# A nanobody against the catalytic chain of ferredoxin-thioredoxin reductase

Target, a eukaryotic ferredoxin-thioredoxin reductase catalytic chain: MDLKNTKKVAQKNKLEKGTRIKEMHNFAELYAKKTNTFFCLDPSITSVIISGLADYKERYELPLCPCRNFRSERVEIELNFWICPCVAMRERKECHCKLFVRPEDPDASQTQKIPLSTVYHNLIYNLYT

Starting nanobody: EVQLLESGGGEVQPGGSLRLSCAASGYSLRLNNMSWYRQAPGKQREWVSVIKFTGDTDYAESVKGRFTISRDNAKNTLYLQMSSLRAEDTAVYYCAKLRGLLYKEDAGDVDYWGQGTLVTVKP

In silico complex, binder last:
Amino acid sequence: MDLKNTKKVAQKNKLEKGTRIKEMHNFAELYAKKTNTFFCLDPSITSVIISGLADYKERYELPLCPCRNFRSERVEIELNFWICPCVAMRERKECHCKLFVRPEDPDASQTQKIPLSTVYHNLIYNLYT
Amino acid sequence: EVQLLESGGGEVQPGGSLRLSCAASGYSLRLNNMSWYRQAPGKQREWVSVIKFTGDTDYAESVKGRFTISRDNAKNTLYLQMSSLRAEDTAVYYCAKLRGLLYKEDAGDVDYWGQGTLVTVKP
């Protein structure tokens, strides 16, 4: 692959990931409000999970749970057990990633919002520090 | 600038042990997925092990039960403890930072490679 073609592919991938991050960010805020759950006290965890959901959404068009190991993502998509919000979260408000945290959990913050700029800042910080 | 620097390779007798280290700089290991790969002479680079940011691990079948991947987030260092080494484990071992949080066995999702460290298991 020549250098010119490589730069075009990298540019396209960057744009698509940014769109998916915005989608997952919006989903996370709406769902936390809907379920009366809160984001984690550590906002870098919230930011990384939003980014991981975006990675899976980009590749498979569905936001698989980034905290789980899958033998086959295709099989898991058909089963719909670990597509966010996973069965445990939908039925019991149990999110093992700590994206959505019950208000009584000591890991819960008091917020259902995180500015998108904070998400990007935390992703850059964790990448470069 | 992201850099991955492997160390701990060397020569060992069959059945012996080595511990490989990978010092990461330019980013934090804490919230990233990391892998070890290896490449024997004349062969394709193959996946050995992964540690996900959650701490969950997985291994290629050929090394399962003999190798242990781990990390020290405070030292920003990835490890591979190798035990019960065999002649077929002879290879250059590479640590790798995976792109995003995707889990993959092939090299297509590697973001950054280390320079490699040679492990030789003598007959």
């Amino acid at each position: 692959m020549d250098l010119k073609n490589t730069k075009k592919v990298a540019q396209k991938n960057k744009l698509e990931k940014g769109t998916r991050i915005k989608e997952m960010h919006n989903f996370a805020e709406l769902y936390a409000k809907k379920t009366n759950t809160f984001f984690c006290l550590d906002p870098s965890i919230t930011s990384v999970i939003i980014s991981g959901l975006a990675d899976y959404k980009e590749r498979y068009e569905l936001p698989l749970c980034p905290c789980r190991n899958f033998r086959s993502e295709r099989v898991e998509i058909e089963l719909n057990f670990w597509i966010c919000p996973c069965v445990a979260m939908r039925e019991r408000k149990e999110c093992h990633c700590k994206l959505f945290v019950r208000p009584e959990d000591p890991d819960a913050s008091q917020t259902q919002k995180i500015p998108l700029s904070t998400v990007y800042h935390n992703l850059i910080y964790n990448l470069y520090t | 600038e992201v850099q991955l620097l492997e160390s701990g390779g060397g020569e060992v007798q069959p059945g012996g042990s080595l511990r490989l280290s990978c010092a990461a700089s330019g980013y934090s290991l804490r919230l990233n997925n990391m892998s070890w790969y290896r490449q024997a002479p004349g062969k394709q680079r193959e996946w050995v092990s992964v540690i996900k940011f959650t701490g969950d691990t997985d291994y290629a079948e050929s090394v399962k039960g003999r190798f242990t991947i781990s990390r020290d987030n405070a030292k920003n260092t990835l490890y591979l403890q190798m035990s019960s080494l065999r002649a077929e484990d002879t290879a250059v071992y590479y640590c790798a930072k995976l792109r995003g949080l995707l889990y993959k066995e092939d090299a297509g999702d590697v973001d950054y490679w280390g320079q490699g460290t040679l492990v030789t298991v003598k007959p």

The site combined a helical face of the target, from Ser44 to Tyr60, with a loop carrying Pro66 to Asn69 and a stretch near the C-terminus. The nanobody's CDR1 lay against target Ser44, Val48, Asn126 and Leu127, CDR2 met Ile49 and the loop, and CDR3 followed the helix to Arg59. Residues are numbered sequentially along each chain, without an antibody numbering scheme.

All structures and changes in binding described here were computed, and none was measured. Each variant was compared with the baseline, the best design up to that point.

## The CDR3 edge and the CDR1 and CDR2 contacts

The first variant, Tyr103Asp, replaced a CDR3 ring that only grazed target Tyr56, Phe70 and Glu73. It was predicted to destabilize the complex severely. No reliable pose emerged, but a carboxylate near target Glu73 may have been repelled, and the ring may have covered more than its light contacts suggested.

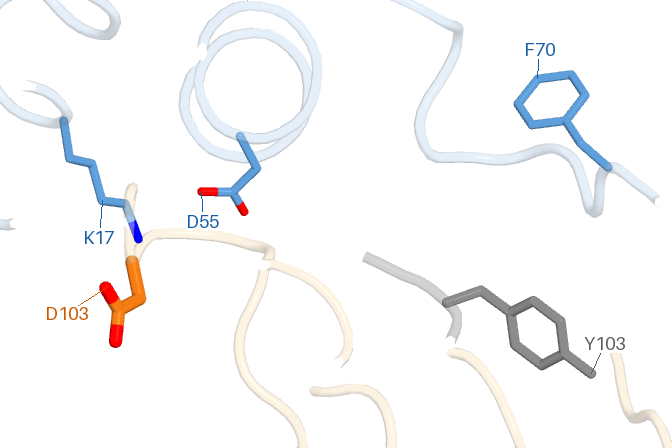
Tyr103Asp laid onto the baseline pose, with the old side chain gray, the new one orange, and target Lys17, Asp55 and Phe70 blue. Each close-up shows one of several predicted models, with close polar atoms joined by dashes; the text counts only contacts that most of the models share.

Leu31Trp/Phe53Val altered two loops. In CDR1, Leu31 had rested against target Ser44, Val48 and Asn126, while Phe53 in CDR2 had covered target Ile49 and Cys67. The pair was predicted to destabilize the complex, and the binder could not be placed with confidence. Tryptophan may have crowded the helix, though the two effects could not be separated.

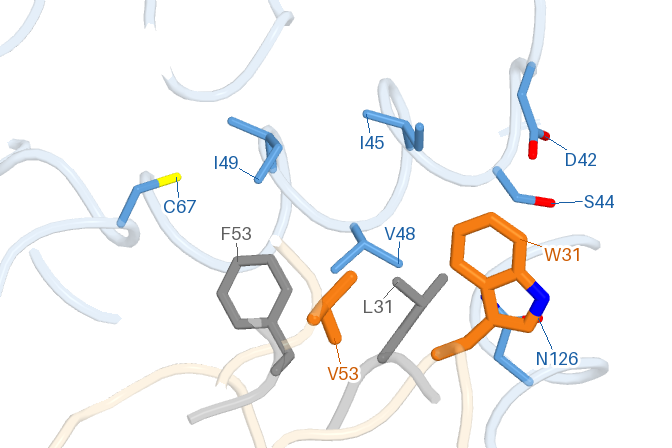
Leu31Trp/Phe53Val beside target Ser44, Val48, Ile49, Cys67 and Asn126.

Thr54Phe put an aromatic ring where a small CDR2 side chain had touched target Cys67. The prediction was a less stable complex. The pose was uncertain, so it is only an inference that a rigid ring fitted poorly against this loop.

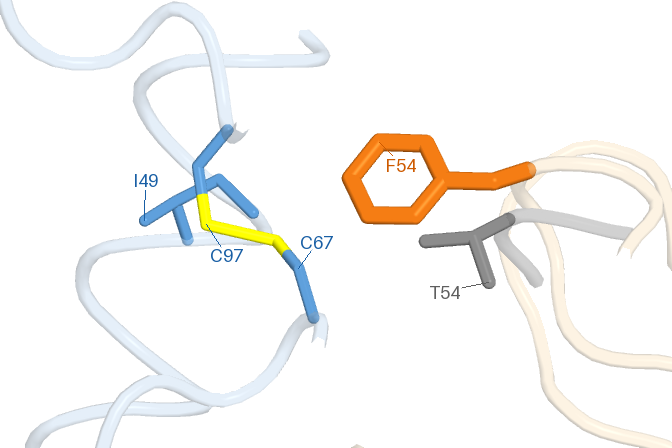
Thr54Phe with target Ile49, Cys67 and Cys97.

## CDR3 from its base to the helix

At the base of CDR3, Lys97His changed a residue in glancing contact with target Leu127. It was predicted to destabilize the complex and gave no dependable pose. So slight a contact does not explain the loss.

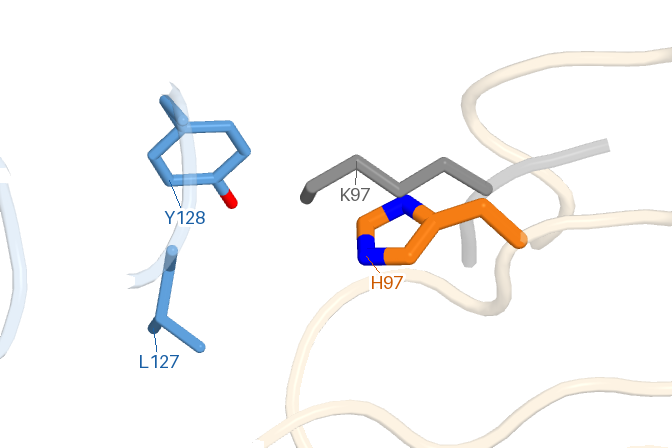
Lys97His near target Leu127 and Tyr128.

Leu101Lys replaced a CDR3 leucine that lay across target Val48, Gly52 and Pro66, its backbone hydrogen-bonded to Asp55. Predicted stability fell, and the binding geometry was left unresolved. A glycine leaves a shallow hollow on a helix, and filling that nonpolar patch with lysine probably meant stripping water from a charge.

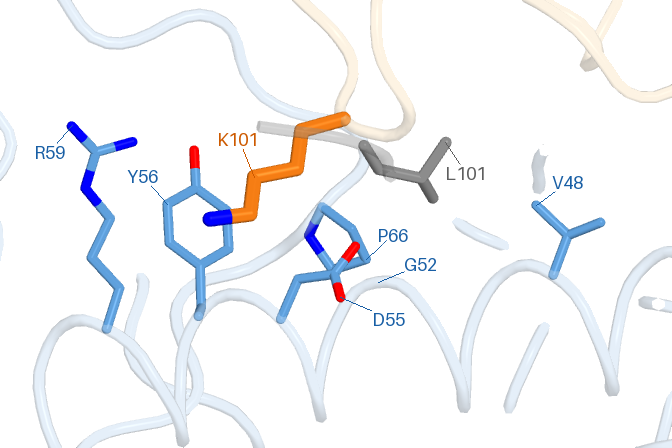
Leu101Lys among target Val48, Gly52, Asp55 and Pro66.

Leu101Lys/Lys104Gln combined the same substitution with removal of a CDR3 positive charge close to target Arg59. This too was predicted to destabilize the complex, again without a trustworthy pose. Any relief of repulsion apparently could not offset the lysine at binder position 101.

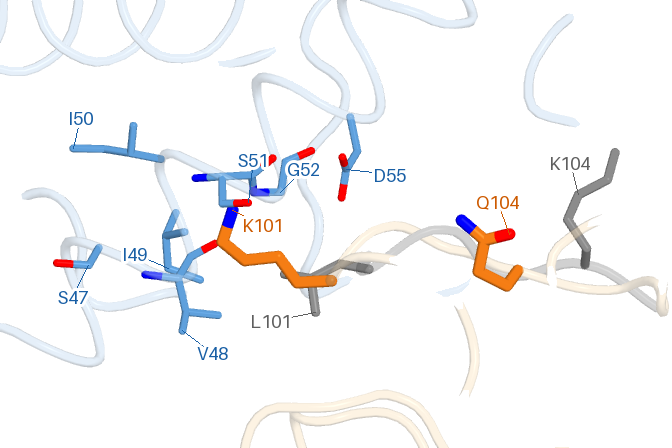
Leu101Lys/Lys104Gln laid onto the baseline pose, with target Ser47 through Gly52 and Asp55.

## CDR1 and the C-terminal stretch

Ser28Asn changed a CDR1 residue that shared a backbone-to-backbone hydrogen bond with target Asn126. The complex was computed to be less stable, and its arrangement was unclear. That bond needs no particular side chain, so serine may have mattered through its small size or the shape of the loop.

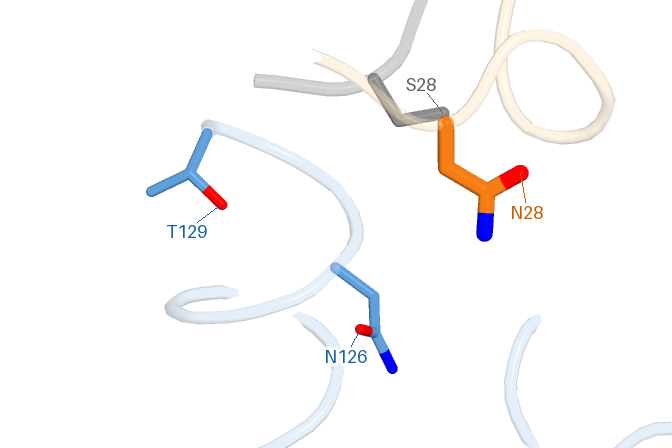
Ser28Asn next to target Asn126 and Thr129.

Leu31Val shortened the CDR1 side chain that reached target Ser44, Val48 and Asn126. It was predicted to destabilize the complex, leaving the starting design as the baseline. There was no firm pose to inspect, but valine plausibly fell short of a surface that leucine could span.

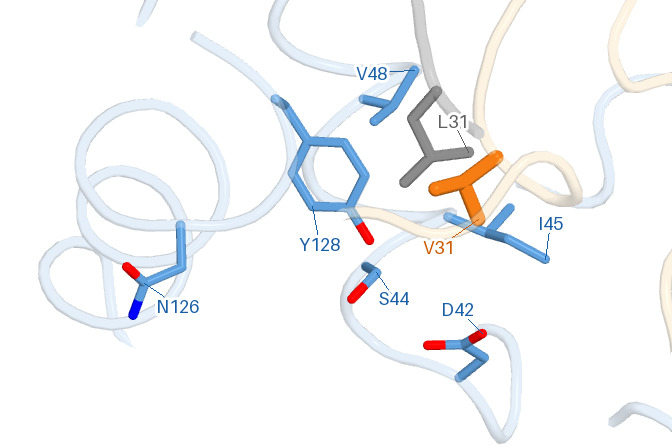
Leu31Val facing target Ser44, Ile45, Val48 and Asn126.

## CDR2 beside target Cys67

Thr54Met/Leu98Gly changed the CDR2 threonine on target Cys67 and a CDR3 leucine with no persistent target contact. Together they were predicted to stabilize the complex, and both entered the baseline. Met54 still lay on Cys67, while Gly98 made no lasting contact. Binder Lys104 gained a hydrogen bond to the backbone of target Phe70, and binder Leu101 lost its backbone bond to Asp55. Flexible methionine may have fitted where phenylalanine had not, but neither substitution could be credited alone.

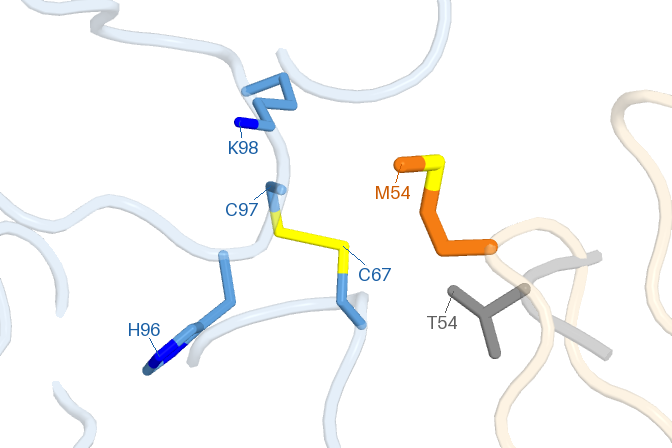
Thr54Met with target Cys67, His96, Cys97 and Lys98.

Asp56Gly removed a CDR2 side chain that brushed target Cys67 and Arg68. Predicted stability was essentially unchanged, and the aspartate stayed. Gly56 lightly touched target Asn69, and the backbones of binder Thr57 and Leu101 gained hydrogen bonds to Asn69 and Asp55, respectively. Binder Lys104 lost a salt bridge to target Glu73, so gains and losses may have cancelled.

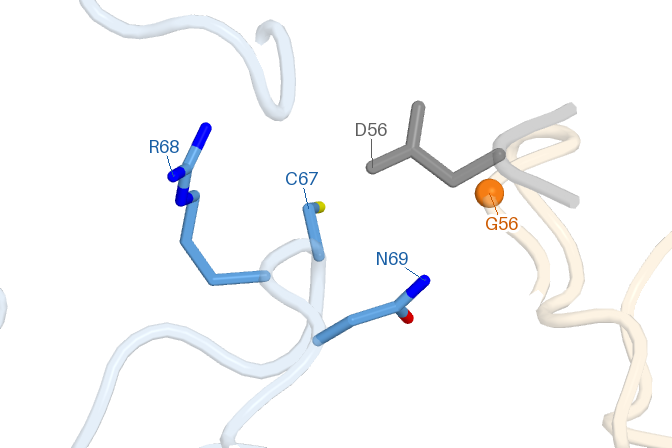
Asp56Gly alongside target Cys67, Arg68 and Asn69.

## CDR3 on and away from the helix

Leu102Tyr enlarged a CDR3 residue nestled against target Asp55, Tyr56 and Arg59. It was predicted to destabilize the complex. The tyrosine met target Tyr56, Arg59 and Tyr60 and hydrogen-bonded to the last two, while CDR1 and CDR2 also gained contacts. However, packing against Asp55 disappeared, as did the bond from binder Lys104 to target Phe70. The new polar contacts may not have repaid their desolvation, but the contacts alone gave no clear explanation.

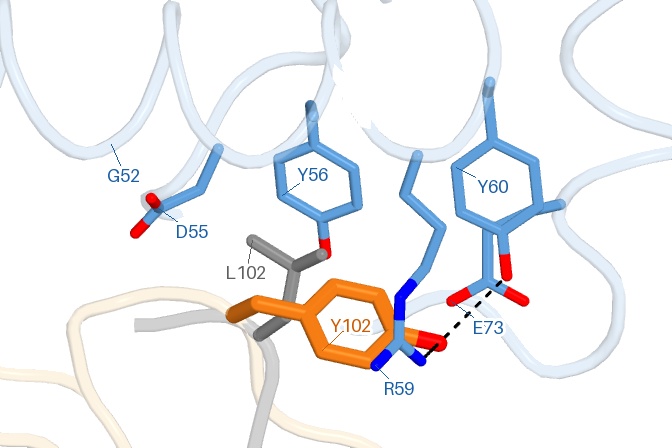
Leu102Tyr against target Asp55, Tyr56, Arg59 and Tyr60.

Gly98Tyr placed a large side chain at a CDR3 position that had no steady partner on the target. It was predicted to stabilize the complex and was carried forward. Tyr98 found no steady partner either, although binder Leu101 regained its backbone bond to target Asp55 and binder Lys104 lost its bond to Phe70. The effect was probably indirect, perhaps because replacing glycine restrained the loop.

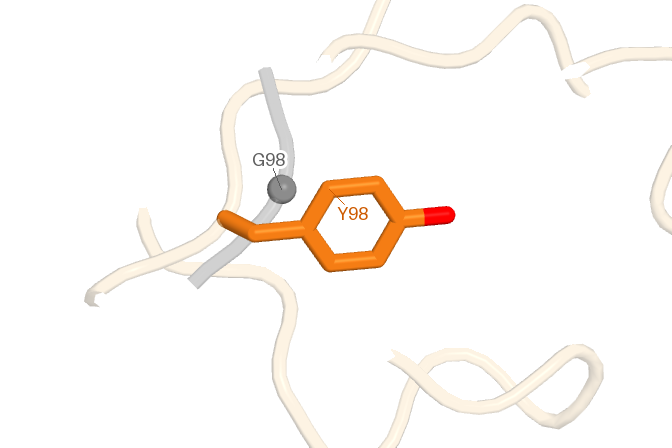
Gly98Tyr in CDR3, with no target residue near enough to be drawn.

## CDR2 between target Asn69 and Ile49

Asp58Tyr replaced a CDR2 aspartate that scarcely reached target Asn69. The complex was computed to be more stable, and Tyr58 joined the baseline. Its ring packed against Asn69, while binder Leu101 again lost its backbone bond to Asp55. A broad aromatic face probably suited the flat amide better than a short, charged side chain had.

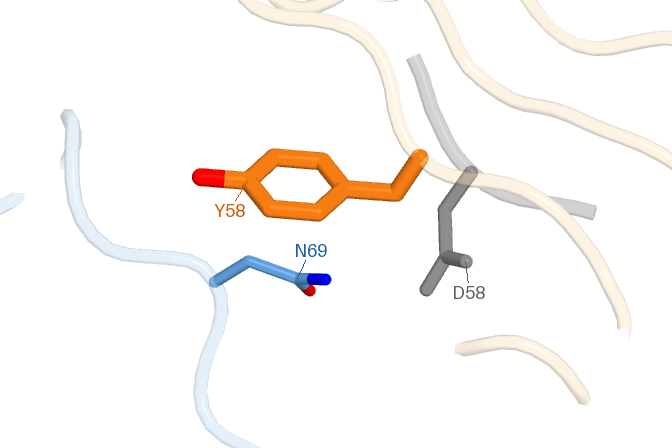
Asp58Tyr beside target Asn69.

Phe53Ile exchanged the CDR2 ring, by then resting on target Ile49, Pro66 and Cys67, for a smaller branched side chain. This was predicted to stabilize the complex greatly, and it became the baseline. Ile53 itself only skimmed target Val48, Ile49 and Cys67, but binder Met54 gained packing against Cys67 and His96, and binder Leu31 against Asn126. Removing bulk may have let the neighbouring residues settle closer. The similar valine had been tried only alongside Leu31Trp and in an earlier background, so it offered no clean comparison.

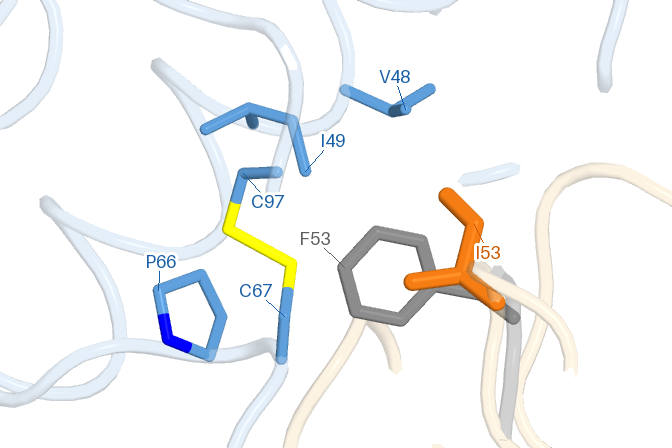
Phe53Ile among target Val48, Ile49, Pro66, Cys67 and Cys97.

Ile53Glu then introduced a charge at that light contact with target Val48, Ile49 and Cys67. Destabilization was predicted, and isoleucine was retained. Glu53 lay against Cys67 and binder Leu101 recovered its bond to Asp55, but binder Leu31 and Met54 lost their packing on Asn126 and His96, respectively. A carboxylate was probably ill suited to these nonpolar surroundings.

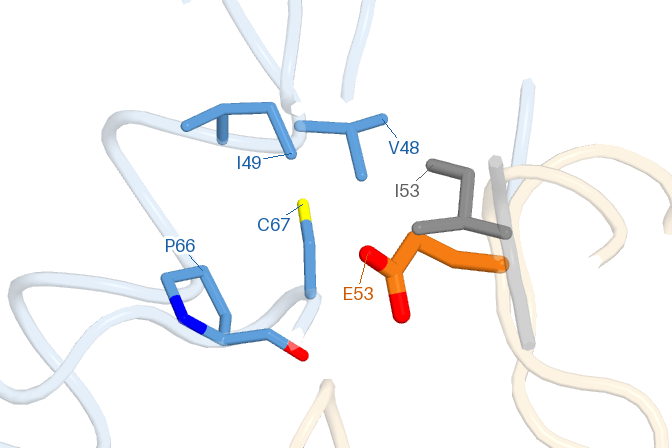
Ile53Glu with target Val48, Ile49, Pro66 and Cys67.

## CDR3 beside target Tyr56

Leu102Ile moved the branch point of the CDR3 side chain on target Asp55, Tyr56 and Arg59. The predicted effect was about neutral, and leucine was kept. Isoleucine met the same three residues, suggesting that either aliphatic shape fitted. Elsewhere, binder Leu31 lost contact with target Val48 and binder Arg99 no longer sat close to the like charge of Arg59, changes that may have offset each other.

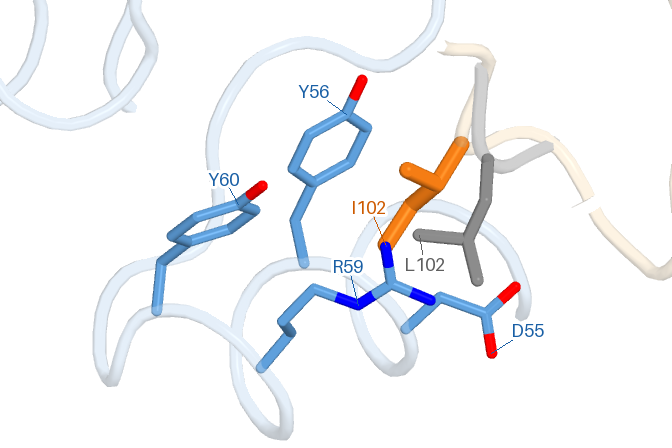
Leu102Ile against target Asp55, Tyr56, Arg59 and Tyr60.

## The whole interface

The best design carried Phe53Ile/Thr54Met/Asp58Tyr/Leu98Tyr. It was predicted to form a far more stable complex than the starting nanobody, and its interface was modelled with confidence.

Final nanobody: EVQLLESGGGEVQPGGSLRLSCAASGYSLRLNNMSWYRQAPGKQREWVSVIKIMGDTYYAESVKGRFTISRDNAKNTLYLQMSSLRAEDTAVYYCAKYRGLLYKEDAGDVDYWGQGTLVTVKP

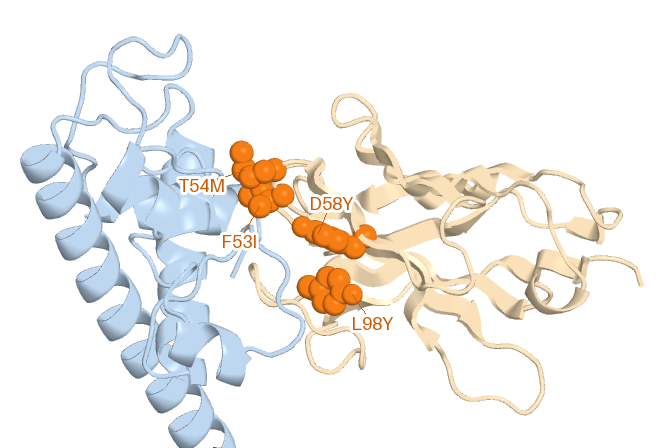
The final complex, with the target pale blue, the binder pale orange and the side chains that differ from the start as orange spheres.

Along the target helix, the predictions favored medium-sized aliphatic side chains: binder Leu31 on Ser44, Ile45 and Val48, Leu101 over Gly52, and leucine or isoleucine at 102 beside Tyr56. In CDR2 they favored a compact nonpolar residue at 53 and a tyrosine at 58 against target Asn69. Binder Met54 reached target Cys67, His96 and Cys97, although it was never tested alone. Tyrosine was preferred to glycine at binder position 98 despite making no steady contact.

Polar contacts surrounded this core in the final model. Binder Arg30, Lys104 and Asp109 formed salt bridges with target Asp42, Glu73 and Arg59, respectively, though their individual contributions were not isolated. The predictions also favored keeping binder Ser28, Lys97 and especially Tyr103. They disfavored an acid at binder positions 53 or 103, lysine at 101, a shorter side chain at 31, and the aromatic rings tried at 54 and 102.